# Recognition of a Pseudomonas Xre-like protein by a minibinder

The starting design is an 83-residue minibinder that lays two helices and their connecting loop against its target, an antitoxin Xre-like helix-turn-helix domain-containing protein from Pseudomonas.

Target sequence: MATLATVRPARDLSKEQGVTGLRAALNILDKWQASSEQACRILRISRSTYTRARQRDPAWSVGLDTDQLQRISMVLNIHAALRLLFDNPDNVYGFPAMANHNAFFNGRAPLEIMAQGDMISLYETYRRIDALRGAQW

Starting binder: QIFIDPFVLVLLLTDDEEIRNLLADLVVKFFRSSSSSSSSSTRRFRIQGYNIKVVVDDDGDVEQEARDDDGDRVFRKRFFRRR

Backbone model:
């Protein structure tokens, strides 16, 4: 008989860890030069949450739902993929804001597609960037 | 599904000091919440084709090592907590 939760990896995060993830994602979005409006659409957070998270008050916290946590994770995953793809930080942080003529992006910047606000646009952007690593390899 | 994985991966790969500090603190707290406090711990992750070993020692210092499927070390990083 399989033992229940006691052997499951402790990979789930607390609310405090979720807020830390939110702040990391917002830092990444800032380095991509996302506007506050774009960042809020990408993460599905309110303007109030955006402002409070950026104030870095250690006593502040917020509950994030599963969809918001997945969006935060996707922003982190895209950053990691870009770090693996490019040596130069100017390319790592510049790529999302640059118009891209790959068929999926079709002349739009990846950041514009991410900011459409739906999870599929965000996920497909991740997949296409991650695929560039495979093509180079 | 596994939320900690992106944090472990970004901690290994990011060049941004603020992101590193945030994620190192998060990883230390995560390790210590599932084991006795003040003890060293090691955990292994499989993320995006890398096998990543993370060690958090008693002082809260973090060491990460990533190996590919052939066992070759492709990344190594050590992060010391403030003070």
């Amino acid at each position: 008989m399989a033992t229940l939760a006691t052997v499951r990896p402790a990979r789930d995060l607390s609310k405090e860890q979720g807020v830390t993830g939110l702040r990391a994602a917002l830092n990444i979005l800032d380095k991509w030069q996302a506007s506050s409006e774009q960042a809020c659409r990408i993460l599905r957070i309110s303007r109030s949450t955006y402002t409070r998270a950026r104030q870095r008050d250690p006593a502040w916290s917020v509950g994030l739902d599963t969809d918001q946590l997945q969006r935060i994770s996707m922003v982190l995953n895209i950053h990691a993929a870009l770090r693996l793809l490019f040596d130069n930080p100017d390319n790592v942080y510049g790529f999302p804001a640059m118009a891209n003529h790959n068929a999926f992006f079709n002349g739009r910047a990846p950041l514009e597609i991410m900011a459409q606000g739906d999870m599929i646009s965000l996920y497909e952007t991740y997949r296409r960037i991650d695929a560039l690593r495979g093509a180079q390899w | 599904q596994i939320f900690i994985d992106p944090f472990v991966l970004v901690l290994l790969l990011t060049d941004d000091e603020e992101i590193r500090n945030l994620l190192a603190d998060l990883v230390v707290k995560f390790f210590r919440s599932s084991s006795s406090s003040s003890s060293s711990s090691t955990r292994r992750f499989r993320i995006q084709g890398y096998n990543i070993k993370v060690v958090v020692d008693d002082d809260g210092d973090v060491e990460q090592e990533a190996r590919d499927d052939d066992g070759d070390r492709v990344f190594r990083k050590r992060f010391f907590r403030r003070r």

The binder's first helix runs along the target's Leu69 to Leu84, and its second covers the target's Gln17 to Ile28. Between them, binder Asp16 pairs with target Lys31, while two binder strands reach target Leu84. All structures and binding effects here are a model's predictions, presumably reasonable but not measured. Each variant is compared with the baseline, the best design so far.

## P6Q+D16T+L26T

This combination is predicted to weaken binding greatly, and the model cannot place it reliably. In the baseline, binder Pro6 rests on target Ser73, Leu76 and Asn77, and binder Leu26 on target Gln17 and Thr20. Both become polar, while Thr16 lacks the charge for a salt bridge. Any of these changes could be responsible.

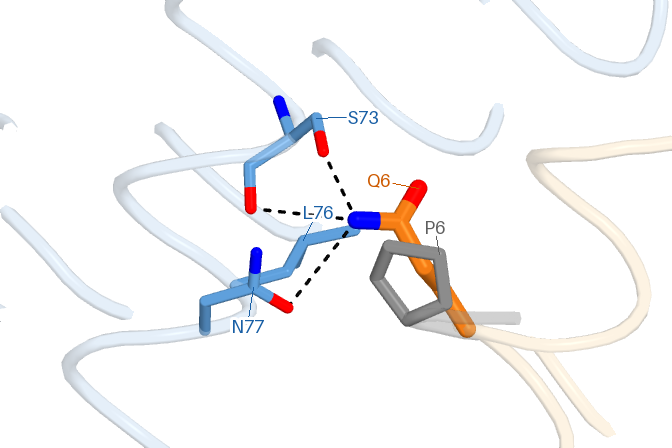
P6Q beside target Ser73, Leu76 and Asn77, with the old side chain gray, the new one orange and target residues blue. The close-ups each come from a single predicted structure, whose polar contacts are dashed; the text follows the consensus of the predictions, so the two can differ.

## F3I+D16E+F30L

Predicted affinity is lower. Binder Phe3 packs against target Leu69, which Ile3 only grazes. Leu30 keeps target Leu13 and adds Gln17, but gives up Ala10 and Arg11. Since Glu16 preserves the salt bridge to target Lys31, the loss of aromatic surface is the likelier cause.

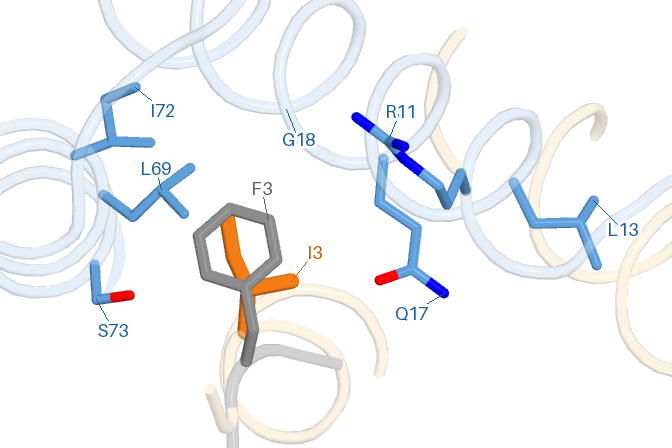
F3I with target Leu13, Gln17, Leu69 and Ile72.

## D5E+T14Q+E18L

The variant scores far below the baseline, with no dependable binding mode. Leucine cannot reproduce binder Glu18's salt bridge to target Arg56 or its hydrogen bond to Asn27. The other mutations lengthen side chains that engage target Arg11 (from Asp5) and His79 (from Thr14), possibly misaligning them.

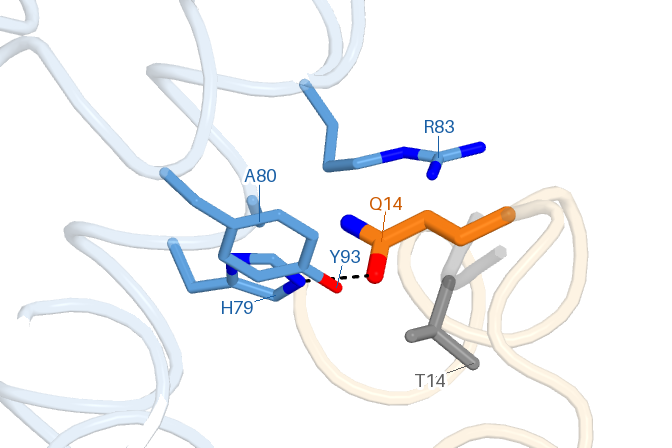
T14Q with target His79, Ala80, Arg83 and Tyr93.

## I2Y+Q48M

Predicted binding is improved, and this pair becomes the baseline. Binder Gln48 hydrogen-bonds to target Tyr126, whereas Met48 packs against target Ala81, a suitable partner for a flexible, nonpolar chain. Ile2 only brushes target Arg11 and Tyr2 makes no persistent contact, so methionine is the more plausible contributor.

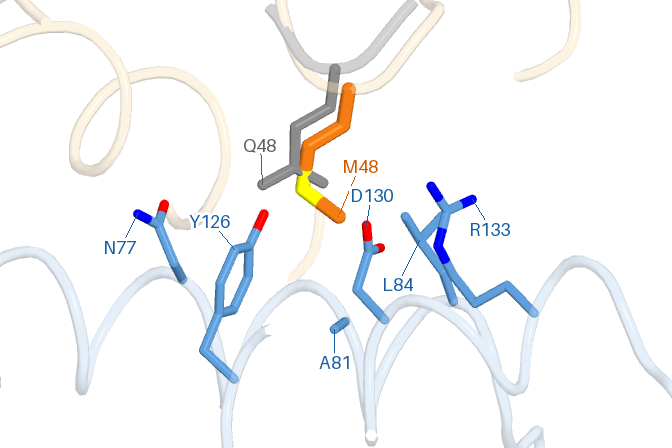
Q48M with target Ala81, Leu84 and Tyr126.

## K29S+F30Y+S34Q

These mutations are predicted to strengthen binding and are carried forward. Binder position 29 trades a salt bridge with target Glu16 for backbone and side-chain hydrogen bonds to Gln17. Tyr30 settles on target Leu13, which Phe30 now only skims, and Gln34 lightly meets target Pro9.

Elsewhere, binder Met48 gains target Ala80 and Leu84, while hydrogen bonds to target His79 and Asn27 lapse. The benefit may reflect a general reseating of the binder.

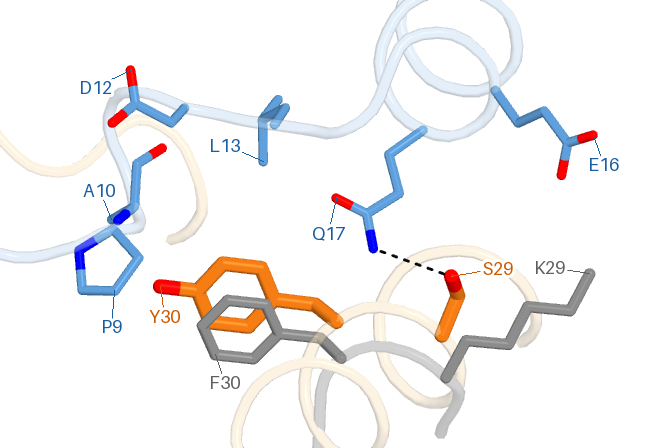
F30Y and K29S with target Leu13, Glu16 and Gln17.

## E18L+L22M+S29R

A much weaker binder is expected, and its position on the target is uncertain. Binder Glu18 again loses the charge that pairs with target Arg56. Methionine replaces Leu22's branched shape against target Thr20, Arg23 and Ala24, and a long arginine replaces serine beside target Gln17. Their effects cannot be separated.

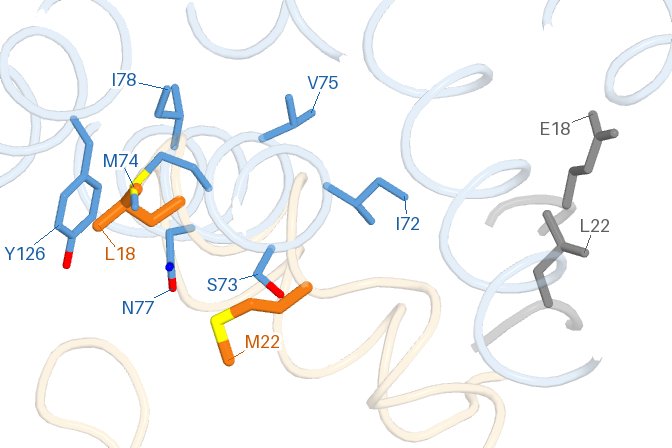
L22M and E18L overlaid on the baseline pose, with target Ser73, Asn77 and Tyr126 among the residues drawn.

## P6L+T14P+L22V+Q34E

Predicted binding is sharply reduced, and no convincing complex emerges. Binder Leu6 may be too large for proline's place against target Ser73, Leu76 and Asn77, while Val22 shortens the reach toward target Ala24. Thr14 and Gln34 make only marginal contacts here, although proline could distort the loop.

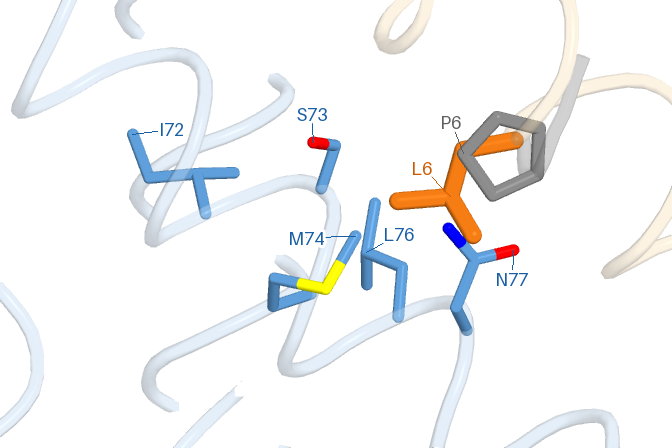
P6L with target Ser73, Leu76 and Asn77.

## D16Y+L26Y

This pair scores far below the baseline and yields no reliable pose. Tyr16 forfeits the salt bridge to target Lys31, and Tyr26 puts a broad ring where leucine fits against target Gln17 and Thr20. Lost charge, crowding or both could explain the result.

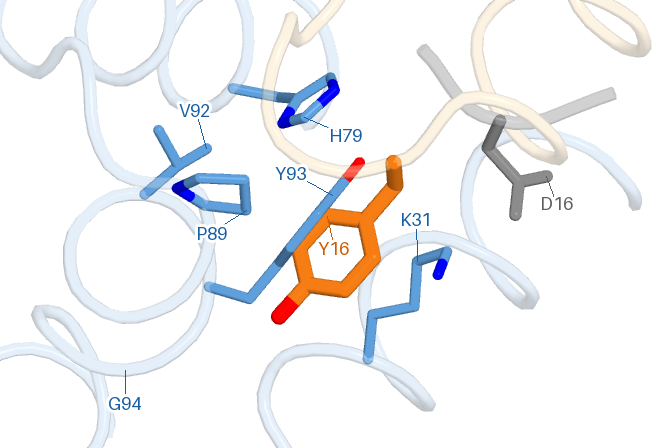
D16Y overlaid on the baseline pose, with target Lys31, His79 and Tyr93.

## F3Y+Y30R+Y50F

Predicted affinity is far lower, with the binder's placement unresolved. Binder Phe3 lies against target Leu13, Leu69 and Gln70, where an added hydroxyl might be costly to bury. Arg30 brings charge to the contact with target Leu13, and Phe50 removes a hydroxyl from the ring on target Leu84. None is tested alone.

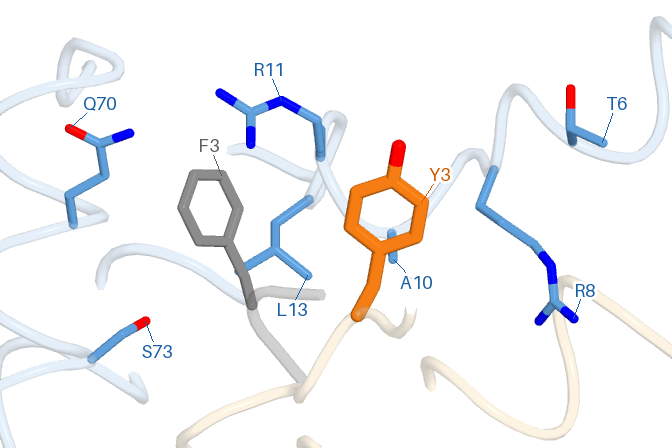
F3Y overlaid on the baseline pose, with target Leu13, Gln70 and Ser73.

## P6S+F7A+V10T+F80P

This variant is expected to be a stronger binder and becomes the baseline. Binder Ser6 keeps proline's packing on target Ser73 and Leu76 and turns the Asn77 contact into a hydrogen bond. Thr10, similar in shape to valine, stays on target Leu76 and hydrogen-bonds to its backbone.

Ala7 relinquishes target Gly21 and Ile72, but binder Phe3 takes over both, suggesting that one ring suffices there. Binder Thr14 regains its bond to target His79, and binder position 80 makes no lasting contact.

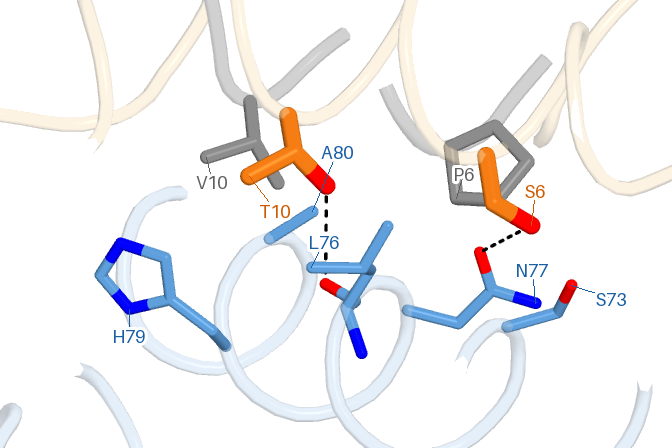
P6S and V10T with target Ser73, Leu76 and Asn77.

## Y2I+D16K+E18H+Q34N

These changes are predicted to weaken binding severely, leaving no trustworthy pose. Binder Lys16 reverses the charge facing target Lys31, and His18 removes the acid paired with target Arg56. Because binder Tyr2 and Gln34 have only glancing contacts, electrostatics offers the simpler explanation.

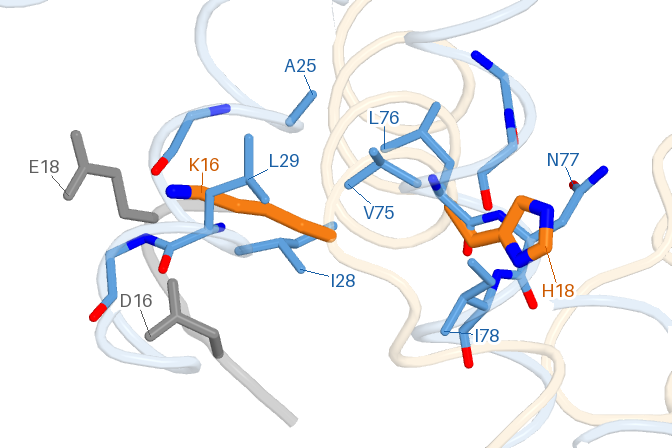
D16K and E18H overlaid on the baseline pose, with target Ile28, Asp30 and Leu76 among the residues drawn.

## Y2I+I19K+L22N

Predicted binding is greatly reduced, and the model settles on no clear arrangement. Binder Ile19 covers target Asn27 and Ile28, while Leu22 covers target Thr20, Arg23 and Ala24. Charged and polar replacements probably spoil this hydrophobic face. Tyr2's faint contact with target Ser73 seems less important.

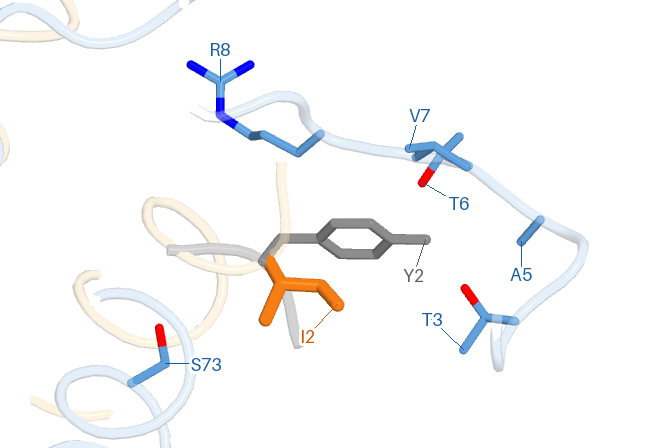
Y2I overlaid on the baseline pose, with target Val7, Arg8 and Ser73.

## D15N+D16G

Removing both loop acids gives a far lower predicted affinity. Binder Asp15 packs against target Arg83 and Tyr93 and hydrogen-bonds to the latter, whereas Asn15 merely brushes Arg83. Gly16 loses target Lys31 entirely. Bonds from binder Thr14 and Glu18 to target His79 and Asn27 also disappear, suggesting that the acids help position their neighbors.

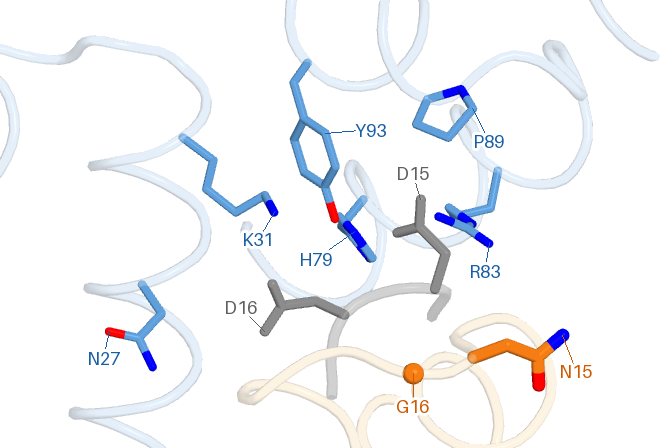
D15N and D16G with target Lys31, Arg83 and Tyr93.

## F3E+S6D+F75T

The variant scores far below the baseline and cannot be positioned with confidence. Binder Phe3 now fills a largely nonpolar site including target Leu13, Gly21, Leu69 and Ile72, a poor environment for glutamate. Asp6 adds charge beside target Leu76, and Thr75 removes a ring from target Leu84. Each could contribute.

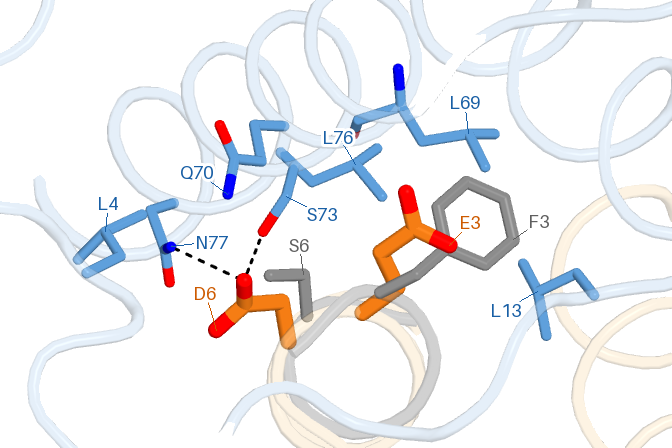
F3E and S6D with target Leu13, Leu69, Leu76 and Asn77.

## Q1N+T10A+K77R

Predicted binding is essentially unchanged, so the baseline stays. Binder Ala10 still packs on target Leu76 without threonine's hydrogen bond, and binder positions 1 and 77 stay out of steady contact. The bond appears dispensable, although new packing by binder Ile4 and Leu23 may compensate.

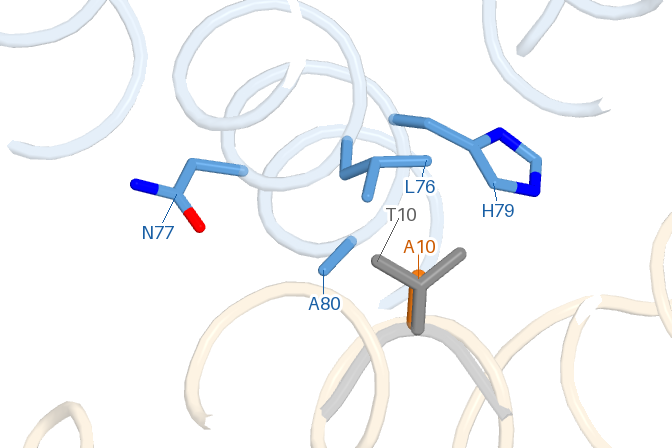
T10A with target Leu76, Asn77, His79 and Ala80.

## I47H+V54A+D72N

Predicted affinity is higher, and the mutations are kept. Binder Ile47 has no stable partner, but His47 hydrogen-bonds to target Asn77, whose amide also gains a bond from binder Tyr2. Binder Ile4 and Leu23 pick up target Leu13 and Leu76, while packing from Leu9 and a hydrogen bond from Glu18 are lost. Binder positions 54 and 72 make no steady contact, so histidine is the likeliest contributor, though indirect effects remain possible.

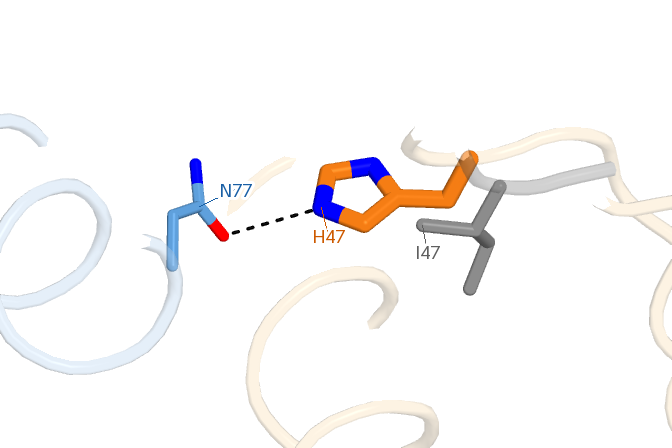
I47H with target Asn77.

## The resulting design

The best design combines I2Y+Q48M, K29S+F30Y+S34Q, P6S+F7A+V10T+F80P and I47H+V54A+D72N. It is expected to bind far more strongly than the starting design, and its interface is modelled with confidence.

Final binder: QYFIDSAVLTLLLTDDEEIRNLLADLVVSYFRSQSSSSSSSTRRFRHMGYNIKAVVDDDGDVEQEARDDDGNRVFRKRFPRRR

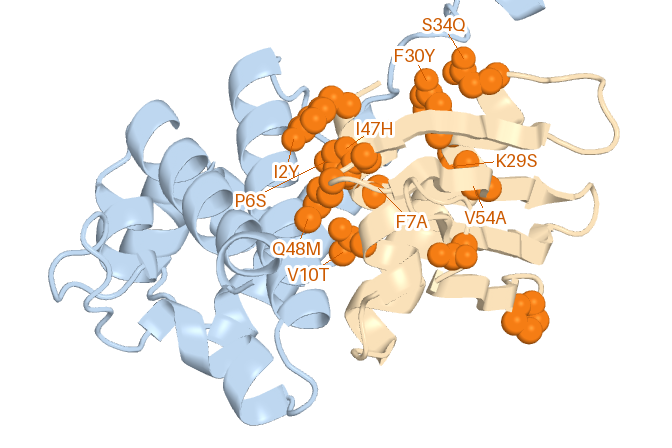
The final complex, with the target pale blue, the binder pale orange and mutated side chains as orange spheres.

## What the target asks of a binder

The predictions favor nonpolar packing bordered by specific polar contacts, although combined mutations leave individual contributions uncertain. Binder Phe3 occupies the site around target Leu69 and Ile72, while Tyr30 covers target Leu13. Aliphatic side chains at binder positions 19, 22 and 26 suit the helix from target Gln17 to Ile28. Binder Leu13, Met48, Tyr50 and Phe75 cover the patch around target Ala80 and Leu84.

Acids are favored at binder positions 15, 16 and 18, facing target Arg83, Lys31 and Arg56. Neutral hydrogen-bonding groups suit target Asn77 (binder Tyr2, Ser6 and His47) and target Gln17 (binder Ser29). Small side chains serve at binder positions 7 and 10, and the latter need not be polar.

The predictions argue against removing those acids, putting bulk or charge at binder position 6, replacing Phe3, or introducing polar residues into the second helix's aliphatic face.